Mutating an antibody Fv against a DUF4332 domain-containing protein

The target, a DUF4332 domain-containing protein from Actinomycetota: MPSIEAIEDIGSRHQARLKAADLGSCQNLLTAGATRRGRRVISETVGVAESRVLEWVNKADLMRIRGVSTQYSALLEAVGVDSIRKLRRSRLAQLHQALLDANDSRRNPLVQRLPSHGQIKGWIGQAKRLPQLVK

The starting antibody Fv: VH: EVQLVESGGGLVQPGGSLKLSCAASGFIFSNYFMNWVRQAPGKGLEWVARINNPVNPSDTYYADSVKDRFTISRDDSKNTAYLQMNNLKTEDTAVYYCARKEPRRFSGFDYWGQGTLVTVSS VL: QTVVTQEPSLTVSPGGTVTLTCGSSTGAVADGETANWVQQKPGQAPRGLIGSDDERLSGTPARFSGSLLGGKAALTLSGVQPEDEAEYYCLLLSETYAVFGGGTKLTVL

Predicted complex (target, then binder):
């Protein structure tokens, strides 16, 4: 899993505090932030709301899927696919249409290029092999 | 402007049926979860049911007090959520509100309608 | 079978600070739950204030803040205004259920 720098909405000051706490990888952030108690500790450590920590952890969780960047994870979250369990339950045609509608409805699109059917099919397949971690 | 407008309330006898509607405007209805919440006269709020958006394939959830008697549904082409209420009881008397929820699993009920009154009485 | 418990009533002076609490029958707010807060003024429809434990919803004044205190959910009002006199419901949300507390009547005197 990549560095937390791949999560673009984490500012440089927060990145530094996360790295100092040994949370500089998406793997470590996800593991530490999988539970409410863990997210509370992270929130206190970096000085942000627990809801903001949850957003970061959800992105790290979805980024376990090869080909899901921070922008694609944000788009998935915008349609309510904010966990591995939800992604693995998704139907390809419905998910593709929902991502299109969500991105096109925005004044500033979340992504420049929508994911292809093949990419989404690959994401769903990977999700079927991954455990649900975030509570 | 986000608006939710409930309709279909009225007077019904015990054992009867009603169907409530929640007409939505000002947002992409198919992106949101929809909820029904009721409030008996002089009492607090009680959650009744939720229907997820189509991507979370319109899964439904019910309070134990209404399970097997009420059915929540949605018609995304009409931007409308419904609550079919069967085998109504006097304790179902309440104002029924619809409320929307962002599809994220940890979001709240951000917009509410003004409610529609259901009275179950002989 | 979760039961959500709130103080029945609280009183605060204008400009004062008050904290409303929300607990479940199982003790702490569980890992799969979030606390949410809903305001209802007399004769009005409910209004969402706080979601996801501490996220202000659209239109919620900054004087309202949500948090977790000792495993219970908390709503803190700082610099209370007369218009904050209302009933406040705690809502525990999960992916499969939702449960409201009995509500707290906040009186501003």
């Amino acid at each position: 899993m990549p560095s937390i720098e791949a999560i673009e909405d984490i500012g440089s000051r927060h990145q530094a505090r996360l790295k100092a706490a040994d949370l500089g990888s998406c793997q470590n952030l996800l593991t530490a932030g999988a539970t409410r108690r863990g997210r509370r500790v992270i929130s206190e450590t970096v000085g942000v709301a627990e809801s903001r920590v949850l957003e970061w952890v959800n992105k790290a969780d979805l980024m376990r899927i090869r080909g899901v960047s921070t922008q694609y994870s944000a788009l998935l979250e915008a349609v309510g696919v904010d966990s591995i369990r939800k992604l693995r339950r998704s139907r390809l045609a419905q998910l593709h249409q929902a991502l299109l509608d969500a991105n096109d409805s925005r004044r500033n699109p979340l992504v420049q290029r929508l994911p292809s059917h093949g990419q989404i099919k690959g994401w769903i397949g990977q999700a079927k092999r991954l455990p649900q971690l975030v509570k | 402007e986000v608006q939710l407008v409930e309709s279909g309330g009225g007077l019904v006898q015990p054992g009867g049926s009603l169907k409530l509607s929640c007409a939505a405007s000002g947002f992409i209805f198919s992106n949101y979860f929809m909820n029904w919440v009721r409030q008996a006269p002089g009492k607090g709020l009680e959650w009744v049911a939720r229907i997820n958006n189509p991507v979370n394939p319109s899964d439904t959830y019910y309070a134990d007090s209404v399970k097997d008697r009420f059915t929540i549904s949605r018609d995304d082409s009409k931007n409308t959520a419904y609550l079919q209420m069967n085998n109504l009881k006097t304790e179902d008397t309440a104002v029924y509100y619809c409320a929307r929820k962002e599809p994220r699993r940890f979001s709240g009920f951000d917009y509410w309608g003004q409610g529609t009154l259901v009275t179950v009485s002989s | 079978q979760t039961v959500v418990t709130q103080e029945p009533s609280l009183t605060v002076s204008p400009g004062g600070t008050v904290t409303l609490t929300c607990g479940s029958s199982t003790g702490a707010v569980a890992d799969g739950e979030t606390a949410n807060w809903v305001q209802q003024k007399p004769g009005q429809a409910p209004r969402g204030l706080i979601g996801s434990d501490d996220e202000r919803l659209s239109g919620t004044p900054a004087r309202f803040s949500g948090s977790l205190l000792g495993g219970k959910a908390a709503l803190t009002l700082s610099g209370v205004q007369p218009e904050d006199e209302a009933e406040y419901y705690c809502l525990l949300l999960s992916e499969t259920y939702a449960v409201f507390g009995g509500g707290t009547k906040l009186t501003v005197l």

Antibody residues are marked HC (heavy chain) or LC (light chain), and unmarked residues belong to the target. Numbering is sequential along each chain.

The heavy chain starts out over the target's Val79, the loop from Gly80 to Asp82, and helical residues including Leu54 and Leu95. The light chain meets more polar ground around Arg36, Glu50 and Ser51. Every structure and binding outcome here is computed, not measured. The starting Fv is the current lead until a mutant beats it.

1. Problem: What does HC Val55Asn + HC Asp59Trp + LC Val29Tyr do to affinity? HC Val55 rests against Leu95, HC Asp59 forms a salt bridge with Arg89, and LC Val29 grazes Arg36.

Solution: It lowers predicted affinity sharply. The mutant cannot be placed reliably on the target. Giving up both a hydrophobic contact and a charge pair is a plausible cause.

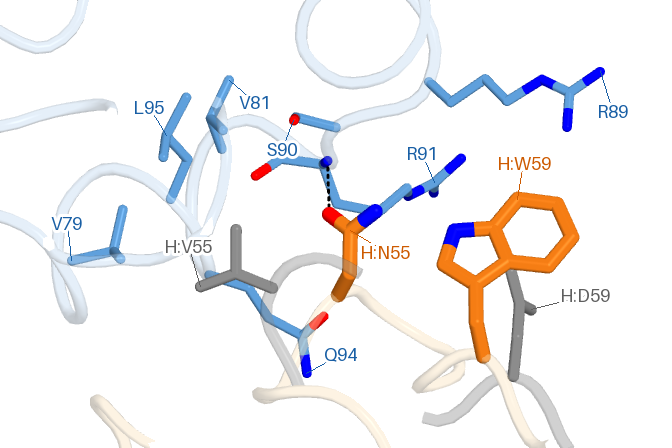
HC Val55Asn + HC Asp59Trp near Arg89 and Leu95, with old side chains gray, new ones orange and target residues blue. Dashes in these pictures mark polar contacts in a single prediction; some don't hold up in repeat predictions, and the text doesn't count them.

2. Problem: Does LC Thr34Glu + LC Glu95Gln make the antibody stick better? LC Thr34 brushes Arg36, while LC Glu95 pairs with Arg85 and Lys86.

Solution: No, predicted binding stays roughly where it was. Neither new residue keeps a consistent contact, suggesting that those salt bridges are dispensable.

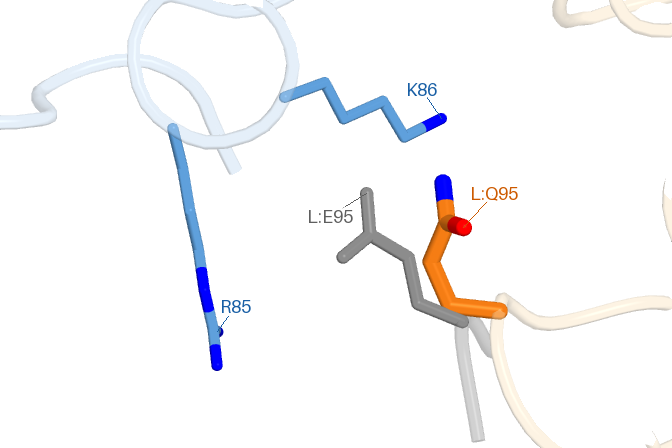
LC Glu95Gln beside Arg85 and Lys86.

3. Problem: Does HC Pro103Phe + LC Val29Ser + LC Asp54Thr help, hurt or do neither? HC Pro103 sits against Val79 and Gly80, LC Val29 grazes Arg36, and LC Asp54 hydrogen-bonds to Ser51 and the Glu50 backbone.

Solution: It hurts predicted binding badly. No dependable complex emerges. Phenylalanine may crowd the site or reshape CDR-H3, though the other mutations could contribute.

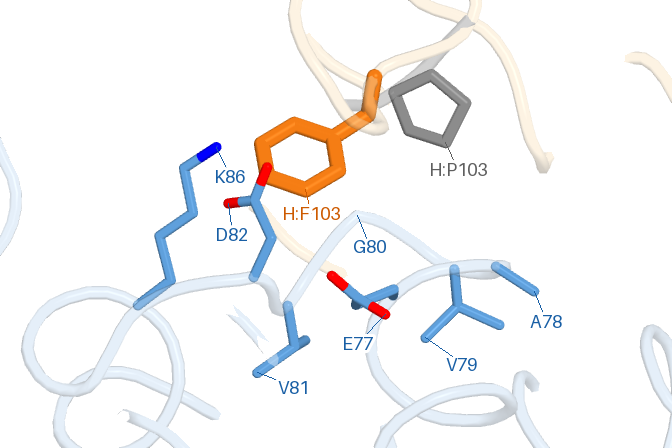
HC Pro103Phe laid onto the earlier design's pose, near Val79 and Gly80.

4. Problem: How does HC Pro57Tyr + HC Arg105Ile affect affinity? HC Pro57 just reaches Arg89. HC Arg105 hydrogen-bonds to the Val134 backbone and, through its own backbone, to Asp82.

Solution: Computed affinity is about unchanged. The tyrosine lies against Arg89 and Arg91 and bonds to the Arg89 backbone, while the isoleucine meets Asp82. These contacts may offset the lost bonds.

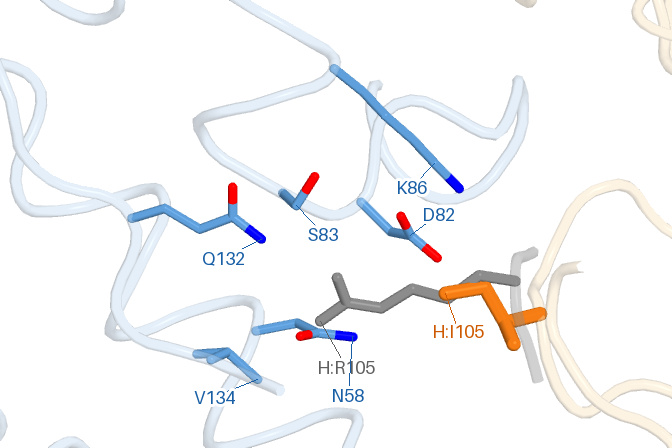
HC Arg105Ile with Asp82 and Val134.

5. Problem: Is binding tighter with HC Asn31Leu + LC Ala30Trp + LC Asp31Ser? HC Asn31 skims Ala102, the LC Ala30 backbone hydrogen-bonds to Arg36, and LC Asp31 brushes that same arginine.

Solution: Yes, predicted binding improves greatly, and this becomes the current lead. The leucine settles along a helix at Ala98, Asp101 and Ala102, whereas the tryptophan and serine make only glancing contacts. Covering the alanines with a hydrophobic side chain probably helps, as may removing an acid near Glu50, but neither effect is isolated.

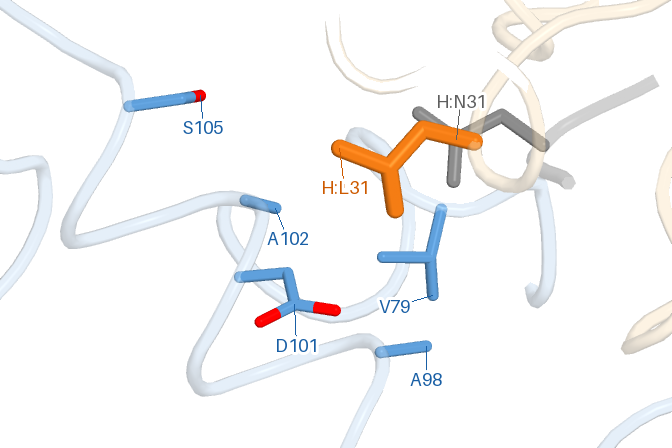
HC Asn31Leu beside Ala98, Asp101 and Ala102.

6. Problem: Is LC Trp30Ala + LC Thr34Ser helpful, harmful or neutral? LC Trp30 skims Ser43, Glu44 and Glu50, and LC Thr34 just reaches Ser51.

Solution: Helpful, by prediction, and it becomes the current lead. The restored alanine has no lasting contact, and LC Ser34 still only grazes Ser51. Elsewhere, LC Ser31 gains a hydrogen bond to Glu50 and HC Arg104 a salt bridge to Glu55. Less bulk in CDR-L1 may let the antibody seat better.

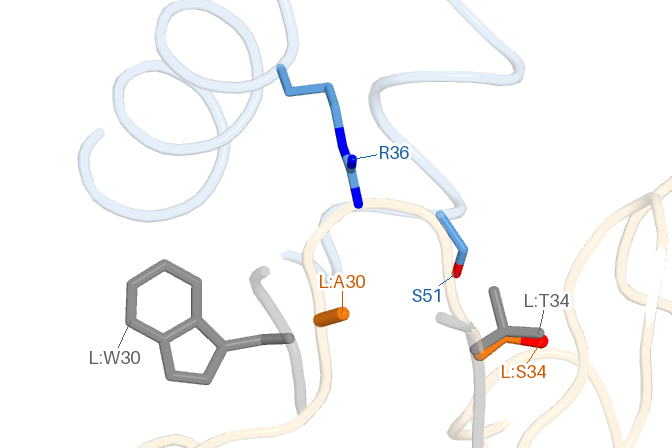
LC Trp30Ala + LC Thr34Ser near Arg36 and Ser51, with the old binder laid onto the new pose.

7. Problem: What happens to affinity with HC Ile28Lys + HC Pro103Leu + HC Phe106Val? HC Ile28 leans on Asp101, HC Pro103 on Val79, and HC Phe106 on Ser51 and Leu54.

Solution: Predicted affinity falls steeply. The lysine adds a salt bridge to Asp101, but the leucine loses the fit against Val79 and the valine has no steady partner. The new charge pair apparently cannot make up for a loosened CDR-H3.

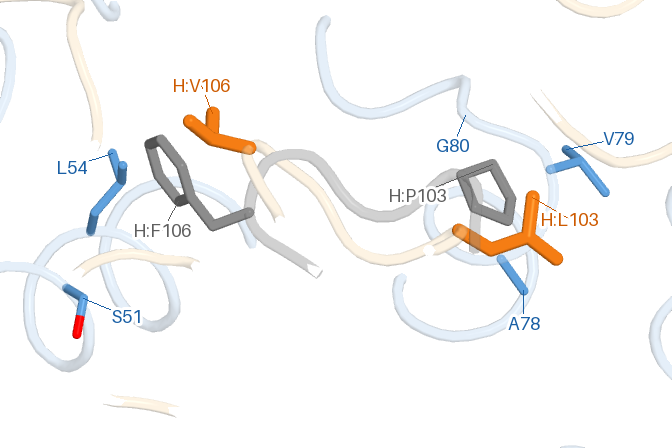
HC Pro103Leu + HC Phe106Val with Ser51, Leu54 and Val79.

8. Problem: Does HC Asn56His + HC Arg104Asn + LC Ser31Gly strengthen binding? HC Asn56 bonds to the Val79 backbone and touches Gly80, and HC Arg104 pairs with Glu55. LC Ser31 touches Arg36 and bonds to Glu50.

Solution: No, modelled binding is much worse. The histidine adds contacts and the glycine backbone bonds to Glu50, but the Glu55 salt bridge disappears. The contacts alone do not explain so large a drop.

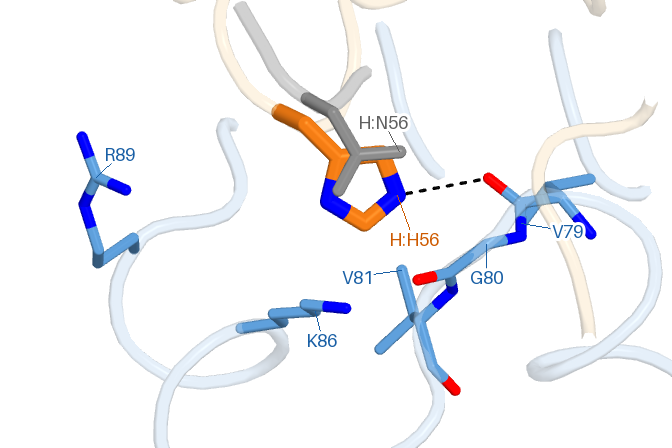
HC Asn56His near Val79, Gly80 and Lys86.

9. Problem: Does LC Ala30Asp + LC Glu55Arg rate as a gain, a loss or neutral? LC Ala30 has no regular partner, and LC Glu55 sits near a like charge, the target's own Glu55.

Solution: Neutral in the prediction. The aspartate pairs with Arg36 and the arginine brushes Arg52. LC Ser31 trades Arg36 and Glu50 for Arg39, so gains and losses may cancel.

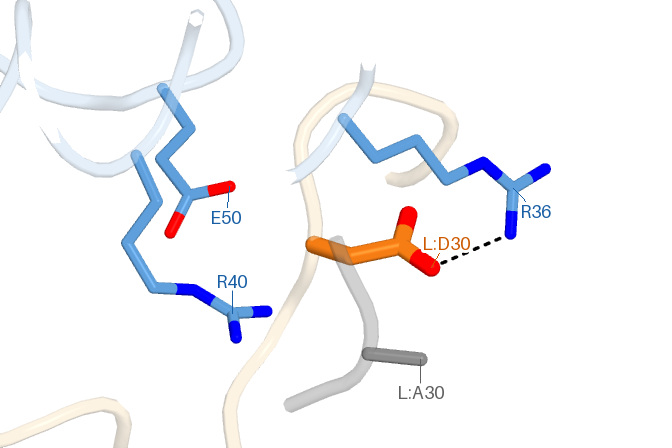
LC Ala30Asp with Arg36, Arg40 and Glu50.

10. Problem: What does LC Asp53Asn + LC Glu95Gln do to affinity? LC Asp53 touches Ala49 and hydrogen-bonds to Ser51. LC Glu95 pairs with Lys86 but lies near the acidic Asp82.

Solution: It leaves predicted affinity about the same. The amides hydrogen-bond to Ser51 and Lys86 respectively, so neither charge seems necessary. HC Arg104 also loses its Glu55 salt bridge without evident cost.

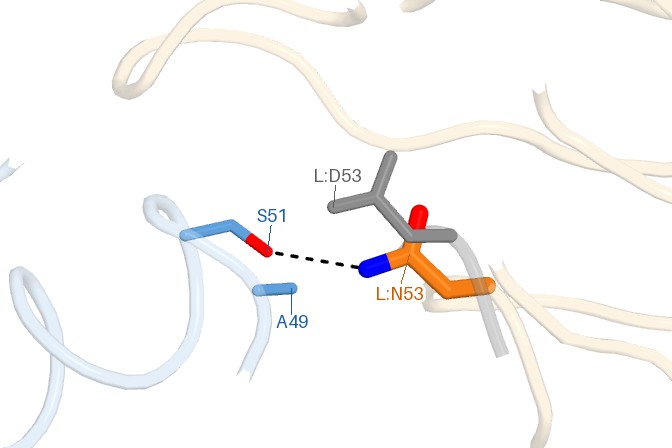
LC Asp53Asn beside Ala49 and Ser51.

11. Problem: Does the antibody hold on better with HC Pro57Asp + HC Pro103Glu + LC Gly32Glu? HC Pro57 rests on Arg89 and HC Pro103 on Val79, while LC Gly32 has no consistent contact.

Solution: No, predicted binding is far weaker, with no trustworthy placement on the target. A charge against hydrophobic Val79, close to Glu77, is one likely difficulty.

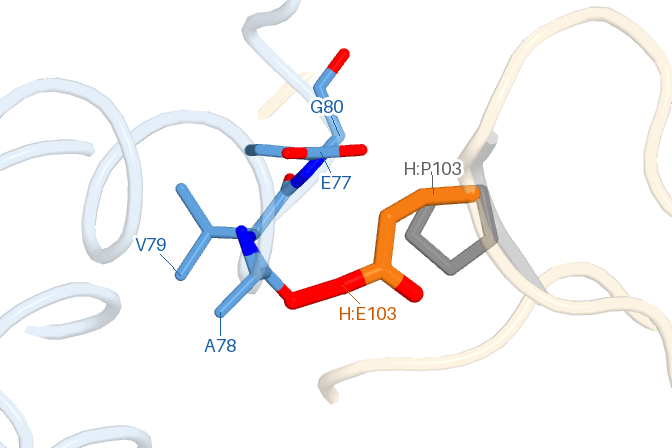
HC Pro103Glu near Glu77, Ala78 and Val79.

12. Problem: Does HC Asn56Asp + HC Asp59Asn help, hurt or make no difference? HC Asn56 engages Gly80 and the Val79 backbone, and HC Asp59 pairs with Arg89.

Solution: It makes little predicted difference. HC Asp56 takes over the Arg89 salt bridge, and the neighboring CDR-H2 backbone bonds to Arg91. Moving the charge along the loop seems to be an even trade.

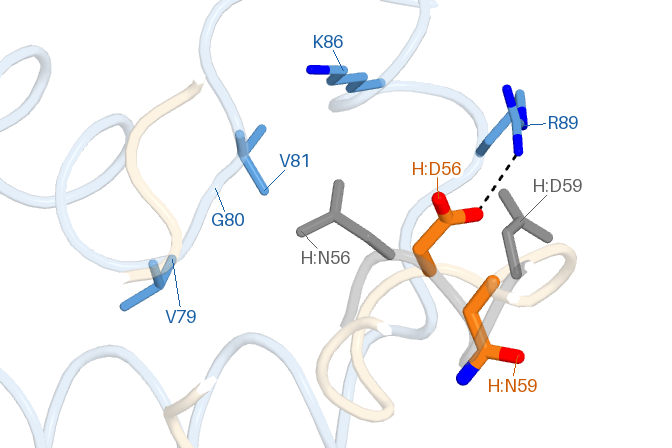
HC Asn56Asp + HC Asp59Asn with Val79, Gly80 and Arg89.

13. Problem: How does affinity respond to HC Asn53Ser + HC Phe106Leu + LC Asp54Thr? HC Asn53 hydrogen-bonds to the Val79 backbone, HC Phe106 covers Ser51 and Leu54, and LC Asp54 grazes Arg52.

Solution: Computed affinity drops. The serine loses the backbone bond, the leucine meets Ser51 and Glu55 but leaves Leu54, and the threonine still grazes Arg52. The smaller heavy-chain side chains probably lack the necessary reach.

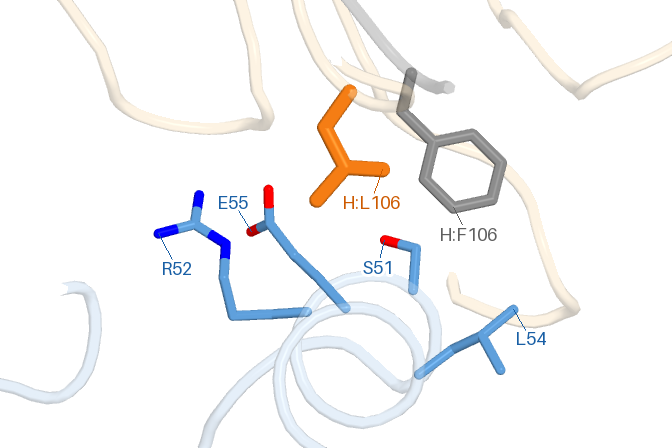
HC Phe106Leu beside Ser51, Leu54 and Glu55.

14. Problem: Does HC Pro103Leu + HC Phe106Leu improve binding? The proline lies against Val79, and the phenylalanine against Ser51 and Leu54.

Solution: No, it makes predicted binding much worse. HC Leu103 contacts Ala78 and Val79, but HC Leu106 scarcely reaches Leu54. Hydrophobicity alone appears insufficient, and proline's rigidity or the aromatic ring's shape may matter.

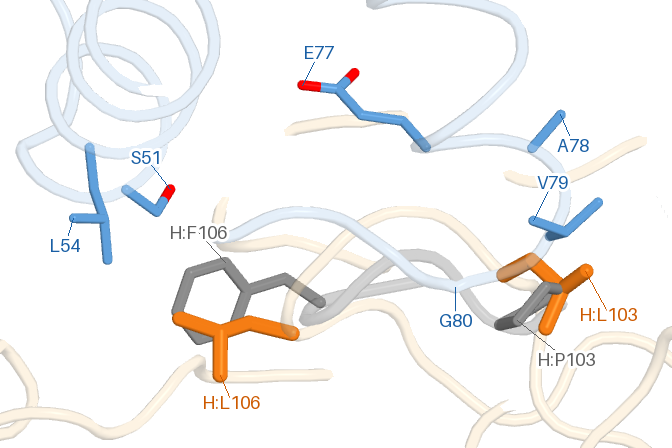
HC Pro103Leu + HC Phe106Leu with Leu54, Ala78 and Val79.

15. Problem: Is HC Asn56Leu + HC Pro57Gly + HC Pro103Asn helpful, harmful or neutral? HC Asn56 engages Gly80 and the Val79 backbone, while the prolines rest on Arg89 and Val79 respectively.

Solution: Very harmful to predicted binding. The leucine shifts to Lys86, the glycine skims Arg91, and the asparagine touches Val79 and bonds to the Ala78 backbone. Removing the prolines may leave both loops too flexible, and leucine's side chain cannot hydrogen-bond.

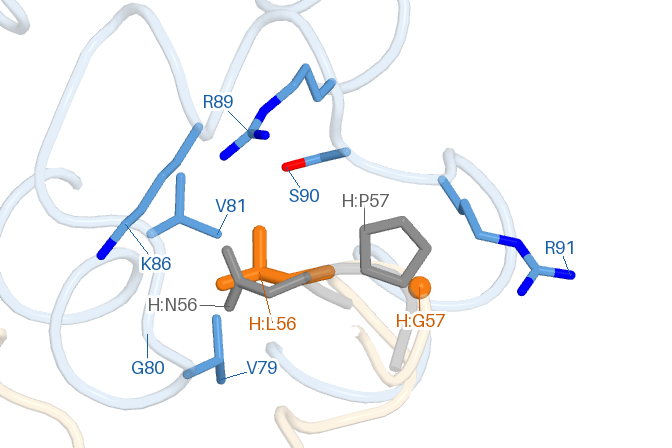
HC Asn56Leu + HC Pro57Gly near Val79, Lys86, Arg89 and Arg91.

16. Problem: What does LC Val29Ile + LC Asp53Met do to affinity? LC Val29 has no lasting contact, and LC Asp53 touches Ala49 and bonds to Ser51.

Solution: It raises predicted affinity, and this becomes the current lead. The methionine stays against Ala49 without the Ser51 bond, and the isoleucine brushes Glu50. HC Arg104 gains contact with Glu77, and HC Phe106 with Glu55. A nonpolar side chain may suit Ala49 better than aspartate or asparagine does, though either mutation could be responsible.

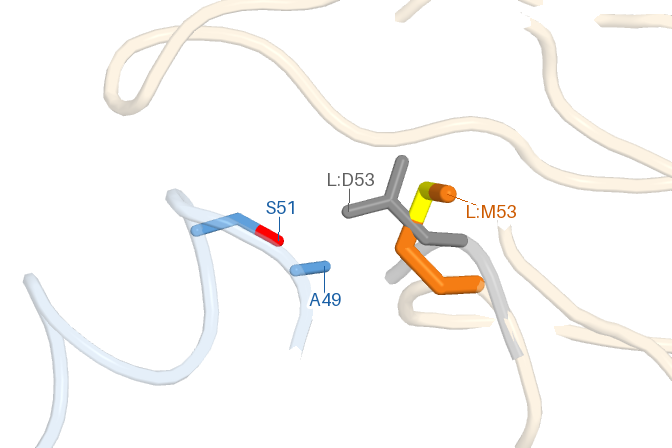
LC Asp53Met beside Ala49 and Ser51.

The best design overall is mutant 16: VH: EVQLVESGGGLVQPGGSLKLSCAASGFIFSLYFMNWVRQAPGKGLEWVARINNPVNPSDTYYADSVKDRFTISRDDSKNTAYLQMNNLKTEDTAVYYCARKEPRRFSGFDYWGQGTLVTVSS VL: QTVVTQEPSLTVSPGGTVTLTCGSSTGAIASGESANWVQQKPGQAPRGLIGSMDERLSGTPARFSGSLLGGKAALTLSGVQPEDEAEYYCLLLSETYAVFGGGTKLTVL

It carries HC Asn31Leu + LC Val29Ile + LC Asp31Ser + LC Thr34Ser + LC Asp53Met. Its interface is modelled with confidence, and it is predicted to bind far better than the start.

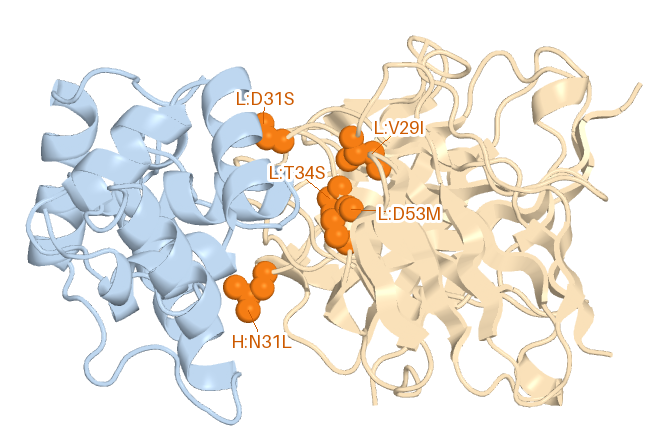
The whole final complex, with the target pale blue, the binder pale orange and side chains that differ from the start as orange spheres.

So what does this target want? The predictions favor close hydrophobic contact from the heavy chain: HC Leu31 on Ala98 and Ala102, HC Val55 on Val79 and Leu95, HC Pro103 on Val79, and the aromatic HC Phe106 on Ser51 and Leu54. HC Asn53 and HC Asn56 add hydrogen bonds to the Val79 backbone, although HC Asn56Asp is tolerated alongside HC Asp59Asn.

On the light chain, they favor small, uncharged serines at LC positions 31 and 34, near Glu50 and Ser51, and the nonpolar pair LC Ile29 and LC Met53. Individual salt bridges seem to count for less, since several come and go with little predicted effect.

Above all, the predictions argue against replacing HC Pro103 or shrinking HC Phe106. Neither change is tested alone, but every mutant that includes one is predicted to bind worse.